# Designing an antibody Fv against ribonuclease VapC

Target, ribonuclease VapC from an unclassified Microbacterium (possibly a single domain of the protein): MILVDSSMWIDYFRAAPSPRRSRMEALIIGGGEVVLTEPVVMELLSGVRGSKELALVESVAERVPVVAIDPSQDFRAAAELARASRSNGHPIRSMVDCLIAAVAIRNGIPLLHDDRDYGYLAEVSPLRFA

Starting antibody Fv: VH: EVQLQQSGPELVKPGASVKMSCKASGYTDTLGWIHWVKQKPGQGLEWIGYIDSDNGDTKYNEKFKGKATLTSDKSSSTAYMELSSLTSEDSAVYYCARGVVPKYWGQGTLVTVSA VL: DIVMTQSPATLSVTPGDRVSLSCRASQSVTNYLHWYRQKSHESPRLLIKYASVLLSGIPSRFSGSGSGSDFTLSINSVEPEDVGVYYCQNNLDDIYTFGSGTKLEIK

Predicted structure:
Amino acid sequence: MILVDSSMWIDYFRAAPSPRRSRMEALIIGGGEVVLTEPVVMELLSGVRGSKELALVESVAERVPVVAIDPSQDFRAAAELARASRSNGHPIRSMVDCLIAAVAIRNGIPLLHDDRDYGYLAEVSPLRFA
Amino acid sequence: EVQLQQSGPELVKPGASVKMSCKASGYTDTLGWIHWVKQKPGQGLEWIGYIDSDNGDTKYNEKFKGKATLTSDKSSSTAYMELSSLTSEDSAVYYCARGVVPKYWGQGTLVTVSA
Amino acid sequence: DIVMTQSPATLSVTPGDRVSLSCRASQSVTNYLHWYRQKSHESPRLLIKYASVLLSGIPSRFSGSGSGSDFTLSINSVEPEDVGVYYCQNNLDDIYTFGSGTKLEIK
Repeated sequence: MILVDSSMWIDYFRAAPSPRRSRMEALIIGGGEVVLTEPVVMELLSGVRGSKELALVESVAERVPVVAIDPSQDFRAAAELARASRSNGHPIRSMVDCLIAAVAIRNGIPLLHDDRDYGYLAEVSPLRFA
Repeated sequence: EVQLQQSGPELVKPGASVKMSCKASGYTDTLGWIHWVKQKPGQGLEWIGYIDSDNGDTKYNEKFKGKATLTSDKSSSTAYMELSSLTSEDSAVYYCARGVVPKYWGQGTLVTVSA
Repeated sequence: DIVMTQSPATLSVTPGDRVSLSCRASQSVTNYLHWYRQKSHESPRLLIKYASVLLSGIPSRFSGSGSGSDFTLSINSVEPEDVGVYYCQNNLDDIYTFGSGTKLEIK
């Protein structure tokens, strides 16, 4: 299973040809290998441009499995990640990134991303990448 | 990438003090934590402590409290360690290393305590 | 005070052998366990973080396993360049402790 962050989904929906888009297509066509989590769904829905894109995001959210947030663990873990990265000299700009990372770590799932902040989070955690 | 450059070797007498430096370059945000690690010839690694170079907070291995003093200078991106009341047991290579899980290491500073 | 015990102290092998290096903590460190290799006259190099996560640029023949108090570094097929001293290190509660080391040498 691979947790795919919002930026990778957005590149996929907006259809610029690229190696990343081709990788996303291969993973989706391969079936059952990609997952969402609620913070990713929230970012996707908040960023849609018009009703066609909204329908596309809603369709993905219905079909792709969602790895649920654990409210008893993931928010505290996200806060710890943010503090550790700051101690490591790399303050994280988005707490949502920390929350997505916490879900990935708890489930032992590699993350597919295009944001250098996840690299900094990986320096202070067992976070792995696809 | 982060690079750590340590000060040169020291030959000192018992009872004296020595202060060594660790200058960082290549970082993009803030320096963060700098660790110091002792290694006697032919022996293993021994953690001395760290300094948070952003706020000056320190944490020491209890064994080195009173022996080692860690400081830093933000303006020069340099961390320092001073060893006091030197004995032959202090003869070692001393490394600095950066990170919460230390990934970037200096080349080491050799301290030789000899009458 | 967490004590990190490594075994064996020295391991002499032939290229191509599969090897396993053991690290035992005196109490649970969860997954706050990391592996370093130090070659002669060099600074330590981080190989594995959080028990099992291989750093970029480290060959895939290296792997780490374990959690809690018992940890293993494995090399699937040893190469001559793998010689050195391997240290485990924990950082539970921001206190850093190194193990005694395992020297890996080629016969």

The site spanned two stretches of the target. One ran along a helix bearing Glu80, Ala84, Arg86, Ser87 and Asn88 into the loop Gly89, His90 and Pro91. The other comprised the helical residues Tyr120, Ala122, Glu123 and Val124, followed by Ser125 and Pro126 in a loop. At the start, the heavy chain mainly held the first stretch and the light chain the second.

All structures and effects described here came from computation, and none was measured in an experiment. H: and L: mark the binder's heavy and light chains, each numbered sequentially, and residues without a prefix belong to the target. Each mutant was built on, and compared with, the best design up to that point, called the current lead.

## 1. H:Thr30Gln

The swap H:Thr30Gln, in CDR-H1, left predicted binding about the same. Threonine had made a backbone-to-backbone hydrogen bond with Gly89. Glutamine kept that bond, which needs no particular side chain, and its longer arm also rested against Gly89 and Pro91. The added contact brought no clear benefit, so the starting design remained the current lead.

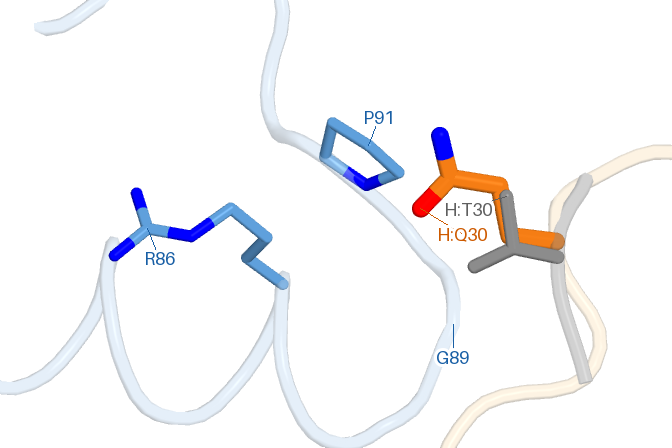
H:Thr30Gln beside Arg86, Gly89 and Pro91, with the old side chain in gray, the new one in orange and the target's residues in blue. In every panel, a dashed line is a polar contact in that particular model; the text follows the consensus of the predictions, so the two can differ.

## 2. H:Thr30Arg

With H:Thr30Arg, predicted binding was stronger. Arginine preserved the backbone bond to Gly89 and lay against Gly89 and Pro91, while H:Arg98 lost its hydrogen bond to the Asn88 backbone. The methylene groups of arginine can cover a proline ring, but glutamine had reached the same residues without a gain, so the contacts did not fully explain the result. This mutant became the current lead.

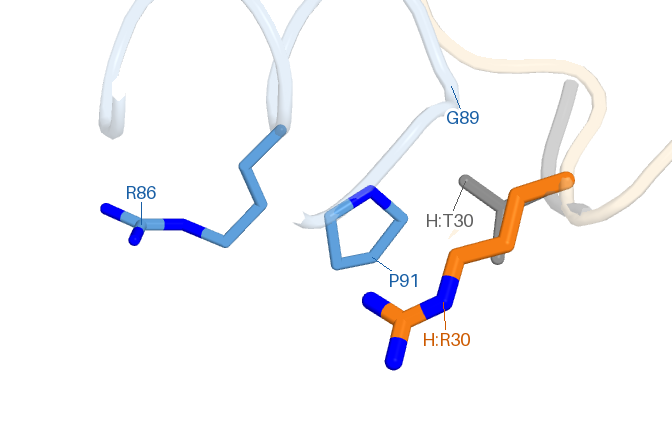
H:Thr30Arg with the target's Arg86, Gly89 and Pro91.

## 3. H:Gly99Lys

H:Gly99Lys, in CDR-H3, gave a far poorer predicted binder. Glycine had only grazed Asn88. Lysine pressed against that residue, hydrogen-bonded to its backbone and to His90, and formed a salt bridge with Glu123. However, the backbone bond between H:Arg30 and Gly89 disappeared.

Fitting a long side chain where there had been none may have shifted the neighboring loops, at a cost the new polar contacts could not repay. Glycine was retained.

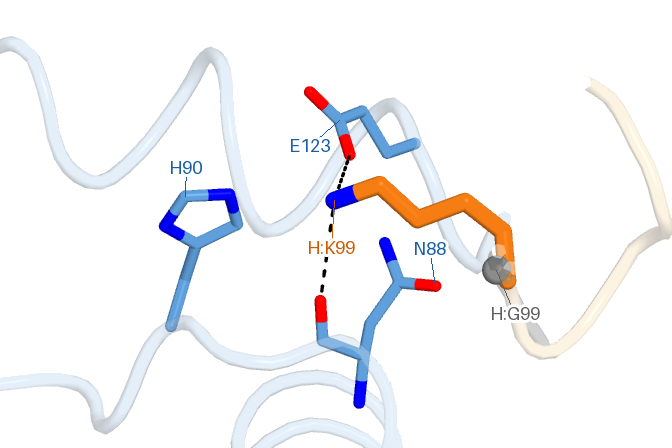
H:Gly99Lys among Asn88, His90 and Glu123 of the target.

## 4. H:Arg98Tyr

Predicted binding grew stronger with H:Arg98Tyr, also in CDR-H3. In the current lead, arginine had made only glancing contact with Asn88, Gly89 and His90. Tyrosine was similarly peripheral, brushing Asn88 and Gly89, and H:Asp29 stopped packing against His90.

No new contact accounted for the improvement. Tyrosine may have supported the binder's own loops better, or spared the edge of the interface a charge with no partner on the target. The swap joined H:Thr30Arg in the current lead.

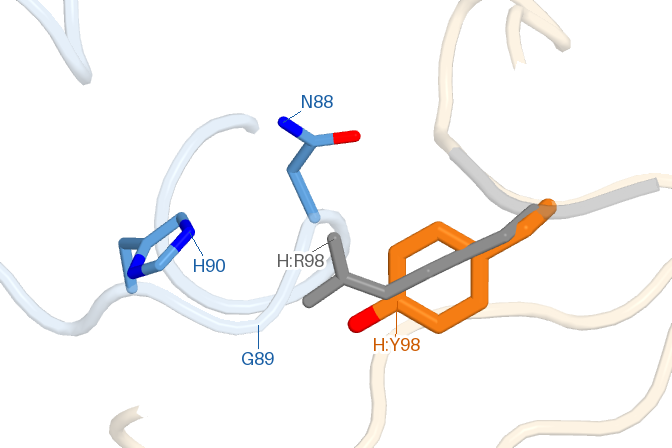
H:Arg98Tyr near the target's Asn88, Gly89 and His90.

## 5. L:Tyr32Lys

L:Tyr32Lys, in CDR-L1, made no appreciable difference to predicted binding. Tyrosine had scarcely reached Glu80, whereas lysine formed a salt bridge with it. The charges were complementary, but such a pair must give up favorable interactions with water, which may have canceled the gain. The current lead was unchanged.

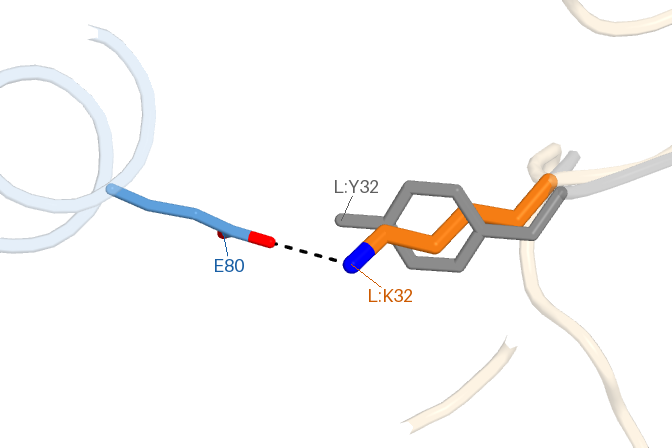
L:Tyr32Lys opposite the target's Glu80.

## 6. L:Tyr50Thr

After L:Tyr50Thr, in CDR-L2, predicted binding was much weaker. Tyrosine had hydrogen-bonded to the Val124 backbone and lain across Val124, Ser125 and Pro126. The mutant could not be placed reliably on the target, so its contacts were unknown. Threonine has a hydroxyl too, but it probably lacked both the reach to make that bond and the broad face to cover the patch. Tyrosine stayed.

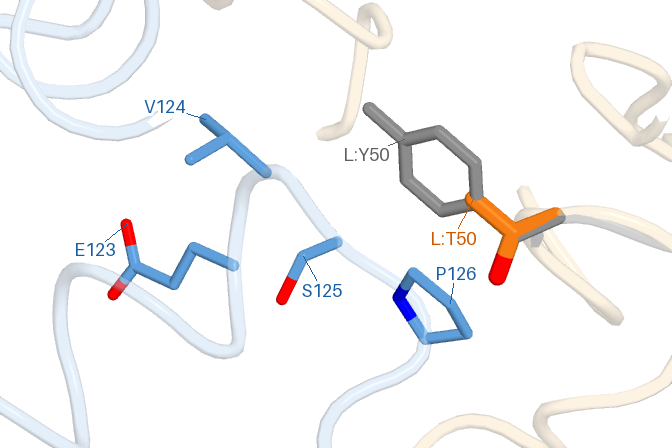
L:Tyr50Thr laid onto the earlier design's pose, with Glu123, Val124, Ser125 and Pro126.

## 7. H:Leu31Val/H:Gly32Val/H:Tyr98Phe

The mutant H:Leu31Val/H:Gly32Val/H:Tyr98Phe was a much poorer predicted binder. In CDR-H1, H:Val31 lost the faint contact that leucine had with Gly89. H:Val32 packed against Ser87, where glycine had skimmed Ser87, Asn88 and Gly89. In CDR-H3, H:Phe98 settled against Asn88.

H:Asp29 regained its packing on His90, but H:Arg30 lost both its backbone bond to Gly89 and its contact with Pro91. This suggested that CDR-H1 had been displaced, though the mutant alone could not show which swap was responsible. None was kept.

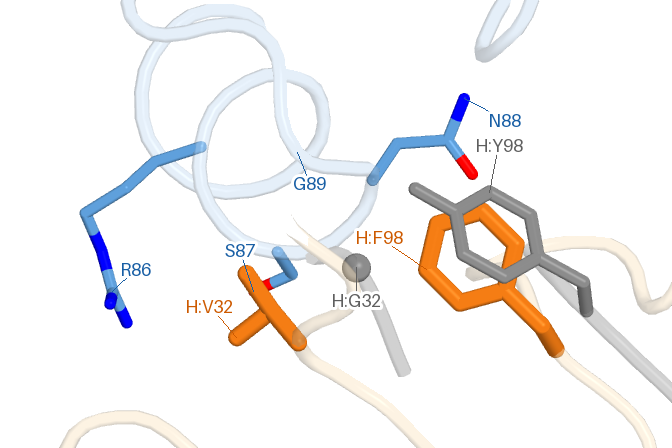
H:Gly32Val and H:Tyr98Phe with Arg86, Ser87, Asn88 and Gly89.

## 8. H:Tyr98Phe

On its own, H:Tyr98Phe made predicted binding far weaker. Phenylalanine just brushed Asn88, where tyrosine had brushed Gly89 as well, and H:Asp29 again packed against His90. These small shifts did not explain so large a loss.

The residues differ only by a hydroxyl, so that group appeared to matter, perhaps within the binder or by keeping the position polar. This swap could also have accounted for much of the loss in mutant 7. The current lead kept its tyrosine.

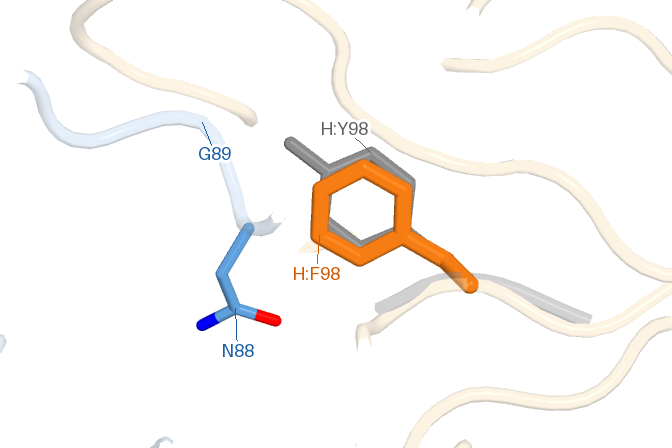
H:Tyr98Phe next to the target's Asn88 and Gly89.

## 9. H:Ser53Pro/H:Val100His/L:Tyr32Lys

Together, H:Ser53Pro/H:Val100His/L:Tyr32Lys produced a better predicted binder. In CDR-H3, H:Val100 had packed against Ser87, Asn88 and Val124, with a hydrogen bond from its backbone to Asn88. Histidine kept that bond and the packing on Asn88 and Val124, extended to Ala84, and hydrogen-bonded to Ser87. A ring that can both pack and form hydrogen bonds plausibly suited this partly polar surface between the two stretches.

L:Lys32 again paired with Glu80, while position H:53, in CDR-H2, had no persistent target contact as either serine or proline. Because the lysine had been neutral alone, histidine was an attractive explanation, but it was never tested separately and proline could have helped by stiffening its loop. All three swaps entered the current lead.

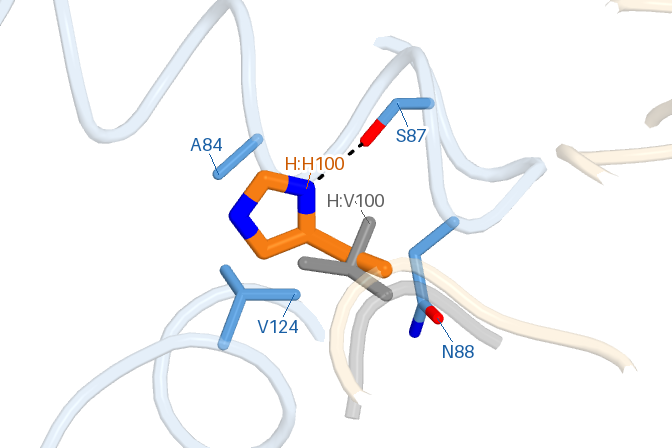
H:Val100His with Ala84, Ser87, Asn88 and Val124 of the target.

## 10. H:Gly99Asn

H:Gly99Asn weakened predicted binding. Asparagine packed against Asn88, which glycine had hardly reached, and H:Tyr98 gained a hydrogen bond to the Asn88 backbone. In exchange, H:His100 lost its packing on Asn88.

As with lysine, a side chain here made contacts of its own while disturbing an existing one. The position seemed to need either the small size or the backbone freedom of glycine, and the swap was dropped.

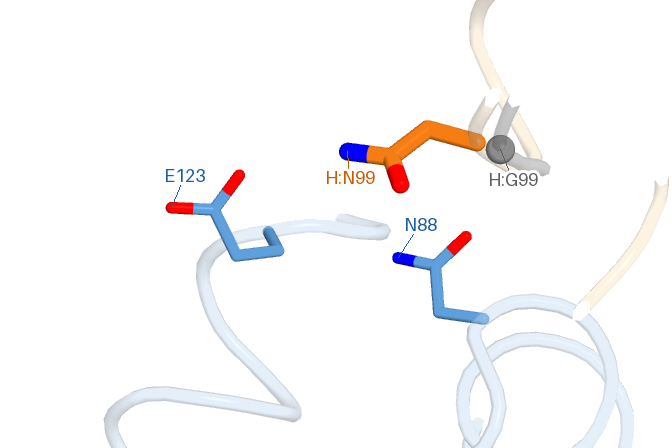
H:Gly99Asn with the target's Asn88 and Glu123.

## 11. H:Asp29Tyr/H:Gly32Leu/L:Lys32Arg

Predicted binding was far weaker for H:Asp29Tyr/H:Gly32Leu/L:Lys32Arg, and the modelled complex had no dependable arrangement. In the current lead, H:Asp29 had hydrogen-bonded to His90, H:Gly32 had sat lightly against Ser87, Asn88 and Gly89, and L:Lys32 had paired with Glu80.

Arginine preserved the positive charge, whereas tyrosine and leucine added considerable bulk to CDR-H1. Crowding against the target loop was therefore plausible, but no single swap could be blamed. The current lead stood.

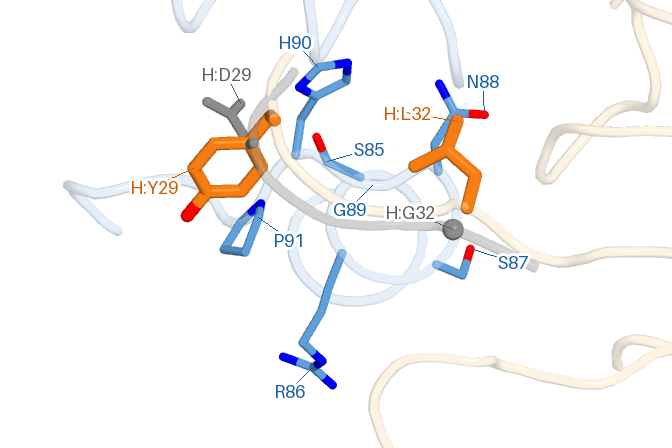
H:Asp29Tyr and H:Gly32Leu laid onto the earlier design's pose, with target residues Ser85 through Pro91.

## 12. H:Arg30Lys/H:Gly99Ser/L:Tyr50Pro

H:Arg30Lys/H:Gly99Ser/L:Tyr50Pro yielded a far poorer predicted binder, whose position on the target was uncertain. Lysine retained the charge of H:Arg30, which had lain against Gly89 and Pro91. Serine added a side chain beside Asn88, where other replacements for glycine had already done harm. Proline removed the aromatic ring and hydroxyl that had engaged the Val124 to Pro126 patch.

Earlier mutants made the last two swaps the likelier causes, although their effects were not separated here. None was carried forward.

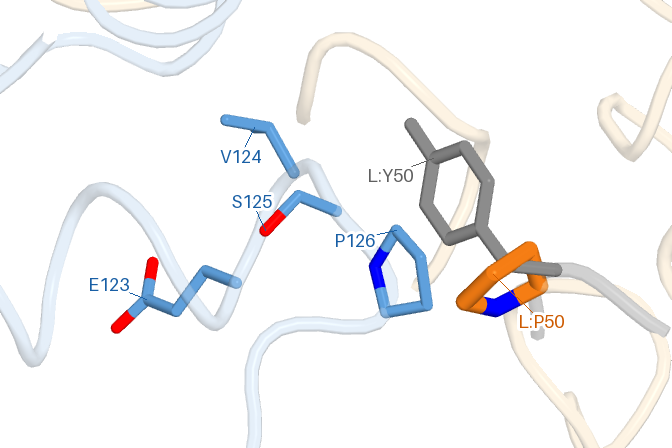
L:Tyr50Pro laid onto the earlier design's pose, beside Glu123, Val124, Ser125 and Pro126.

## 13. L:Tyr50Leu

The single swap L:Tyr50Leu left predicted binding much weaker, with no trustworthy placement of the binder. Leucine offers a sizeable nonpolar surface, but it cannot reproduce tyrosine's hydrogen bond to the Val124 backbone or its flat face over Val124, Ser125 and Pro126. Taken with the threonine result, this suggested that neither a short polar side chain nor aliphatic bulk was enough. The current lead retained tyrosine.

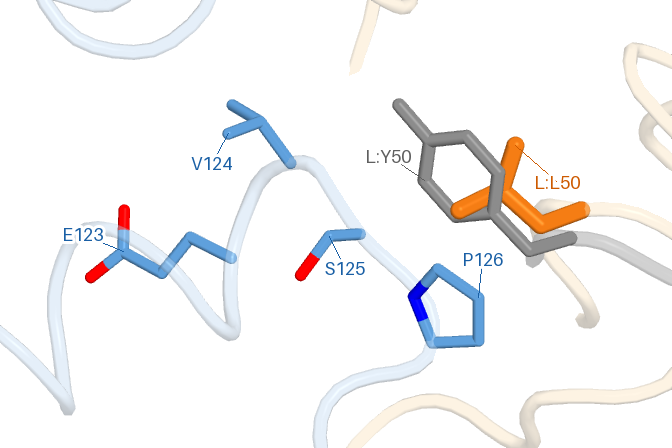
L:Tyr50Leu with the target's Glu123, Val124, Ser125 and Pro126.

## 14. H:Arg30Ser

With H:Arg30Ser, predicted binding was essentially unchanged. Arginine had packed against Gly89 and Pro91 but had also held its positive charge close to Arg86. Serine gave up the packing, removed the like-charge pairing, kept the backbone bond to Gly89 and added a side-chain hydrogen bond to the Gly89 backbone. These changes may have balanced out, showing that a long side chain was not essential in this design. The current lead was not replaced.

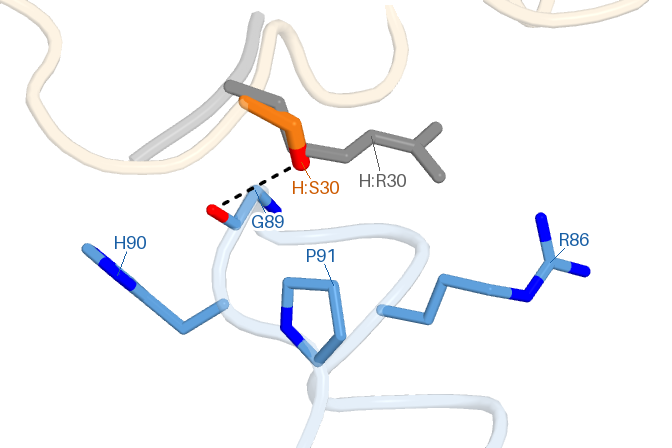
H:Arg30Ser near Arg86, Gly89, His90 and Pro91.

## The final design

Mutant 9 was the best design overall. It carried H:Thr30Arg/H:Ser53Pro/H:Arg98Tyr/H:Val100His/L:Tyr32Lys and was a far better predicted binder than the starting Fv, with a confidently modelled interface.

Final sequence: VH: EVQLQQSGPELVKPGASVKMSCKASGYTDRLGWIHWVKQKPGQGLEWIGYIDPDNGDTKYNEKFKGKATLTSDKSSSTAYMELSSLTSEDSAVYYCAYGHVPKYWGQGTLVTVSA VL: DIVMTQSPATLSVTPGDRVSLSCRASQSVTNKLHWYRQKSHESPRLLIKYASVLLSGIPSRFSGSGSGSDFTLSINSVEPEDVGVYYCQNNLDDIYTFGSGTKLEIK

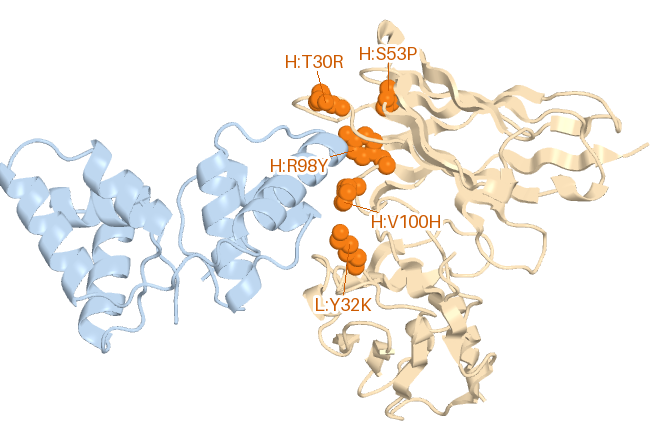
The whole final complex, with the target in pale blue, the binder in pale orange and the side chains that differ from the start as orange spheres.

## What this target wants from a binder

Along the Ser87 to Pro91 stretch, the predictions favored a close fit to the target's backbone. H:Trp33 made a backbone bond with Ser87 and packed against it, H:Arg30 made a backbone bond with Gly89, and H:Asp29 hydrogen-bonded to His90. Arginine and serine served about equally at H:30. Tyrosine was preferred at H:98, for reasons its light contacts did not reveal. Histidine at H:100 linked Ala84, Ser87 and Asn88 with Val124, although its benefit was seen only in combination.

Over Val124 to Pro126, the predictions strongly favored tyrosine at L:50, with its flat ring and hydroxyl. It was flanked by L:Val53 on Pro126 and by the framework residue L:Lys49, which hydrogen-bonded to the backbone of Ala122 and Glu123. Lysine at L:32 complemented Glu80 but gave no clear gain alone.

The predictions argued against replacing L:Tyr50, removing the hydroxyl of H:Tyr98 or adding a side chain at H:Gly99. Bulk at H:Gly32 was also suspect, though it was tried only alongside other swaps. Above all, they favored preserving the existing fit around Asn88 and Gly89, since new contacts there did not compensate when established ones were disturbed.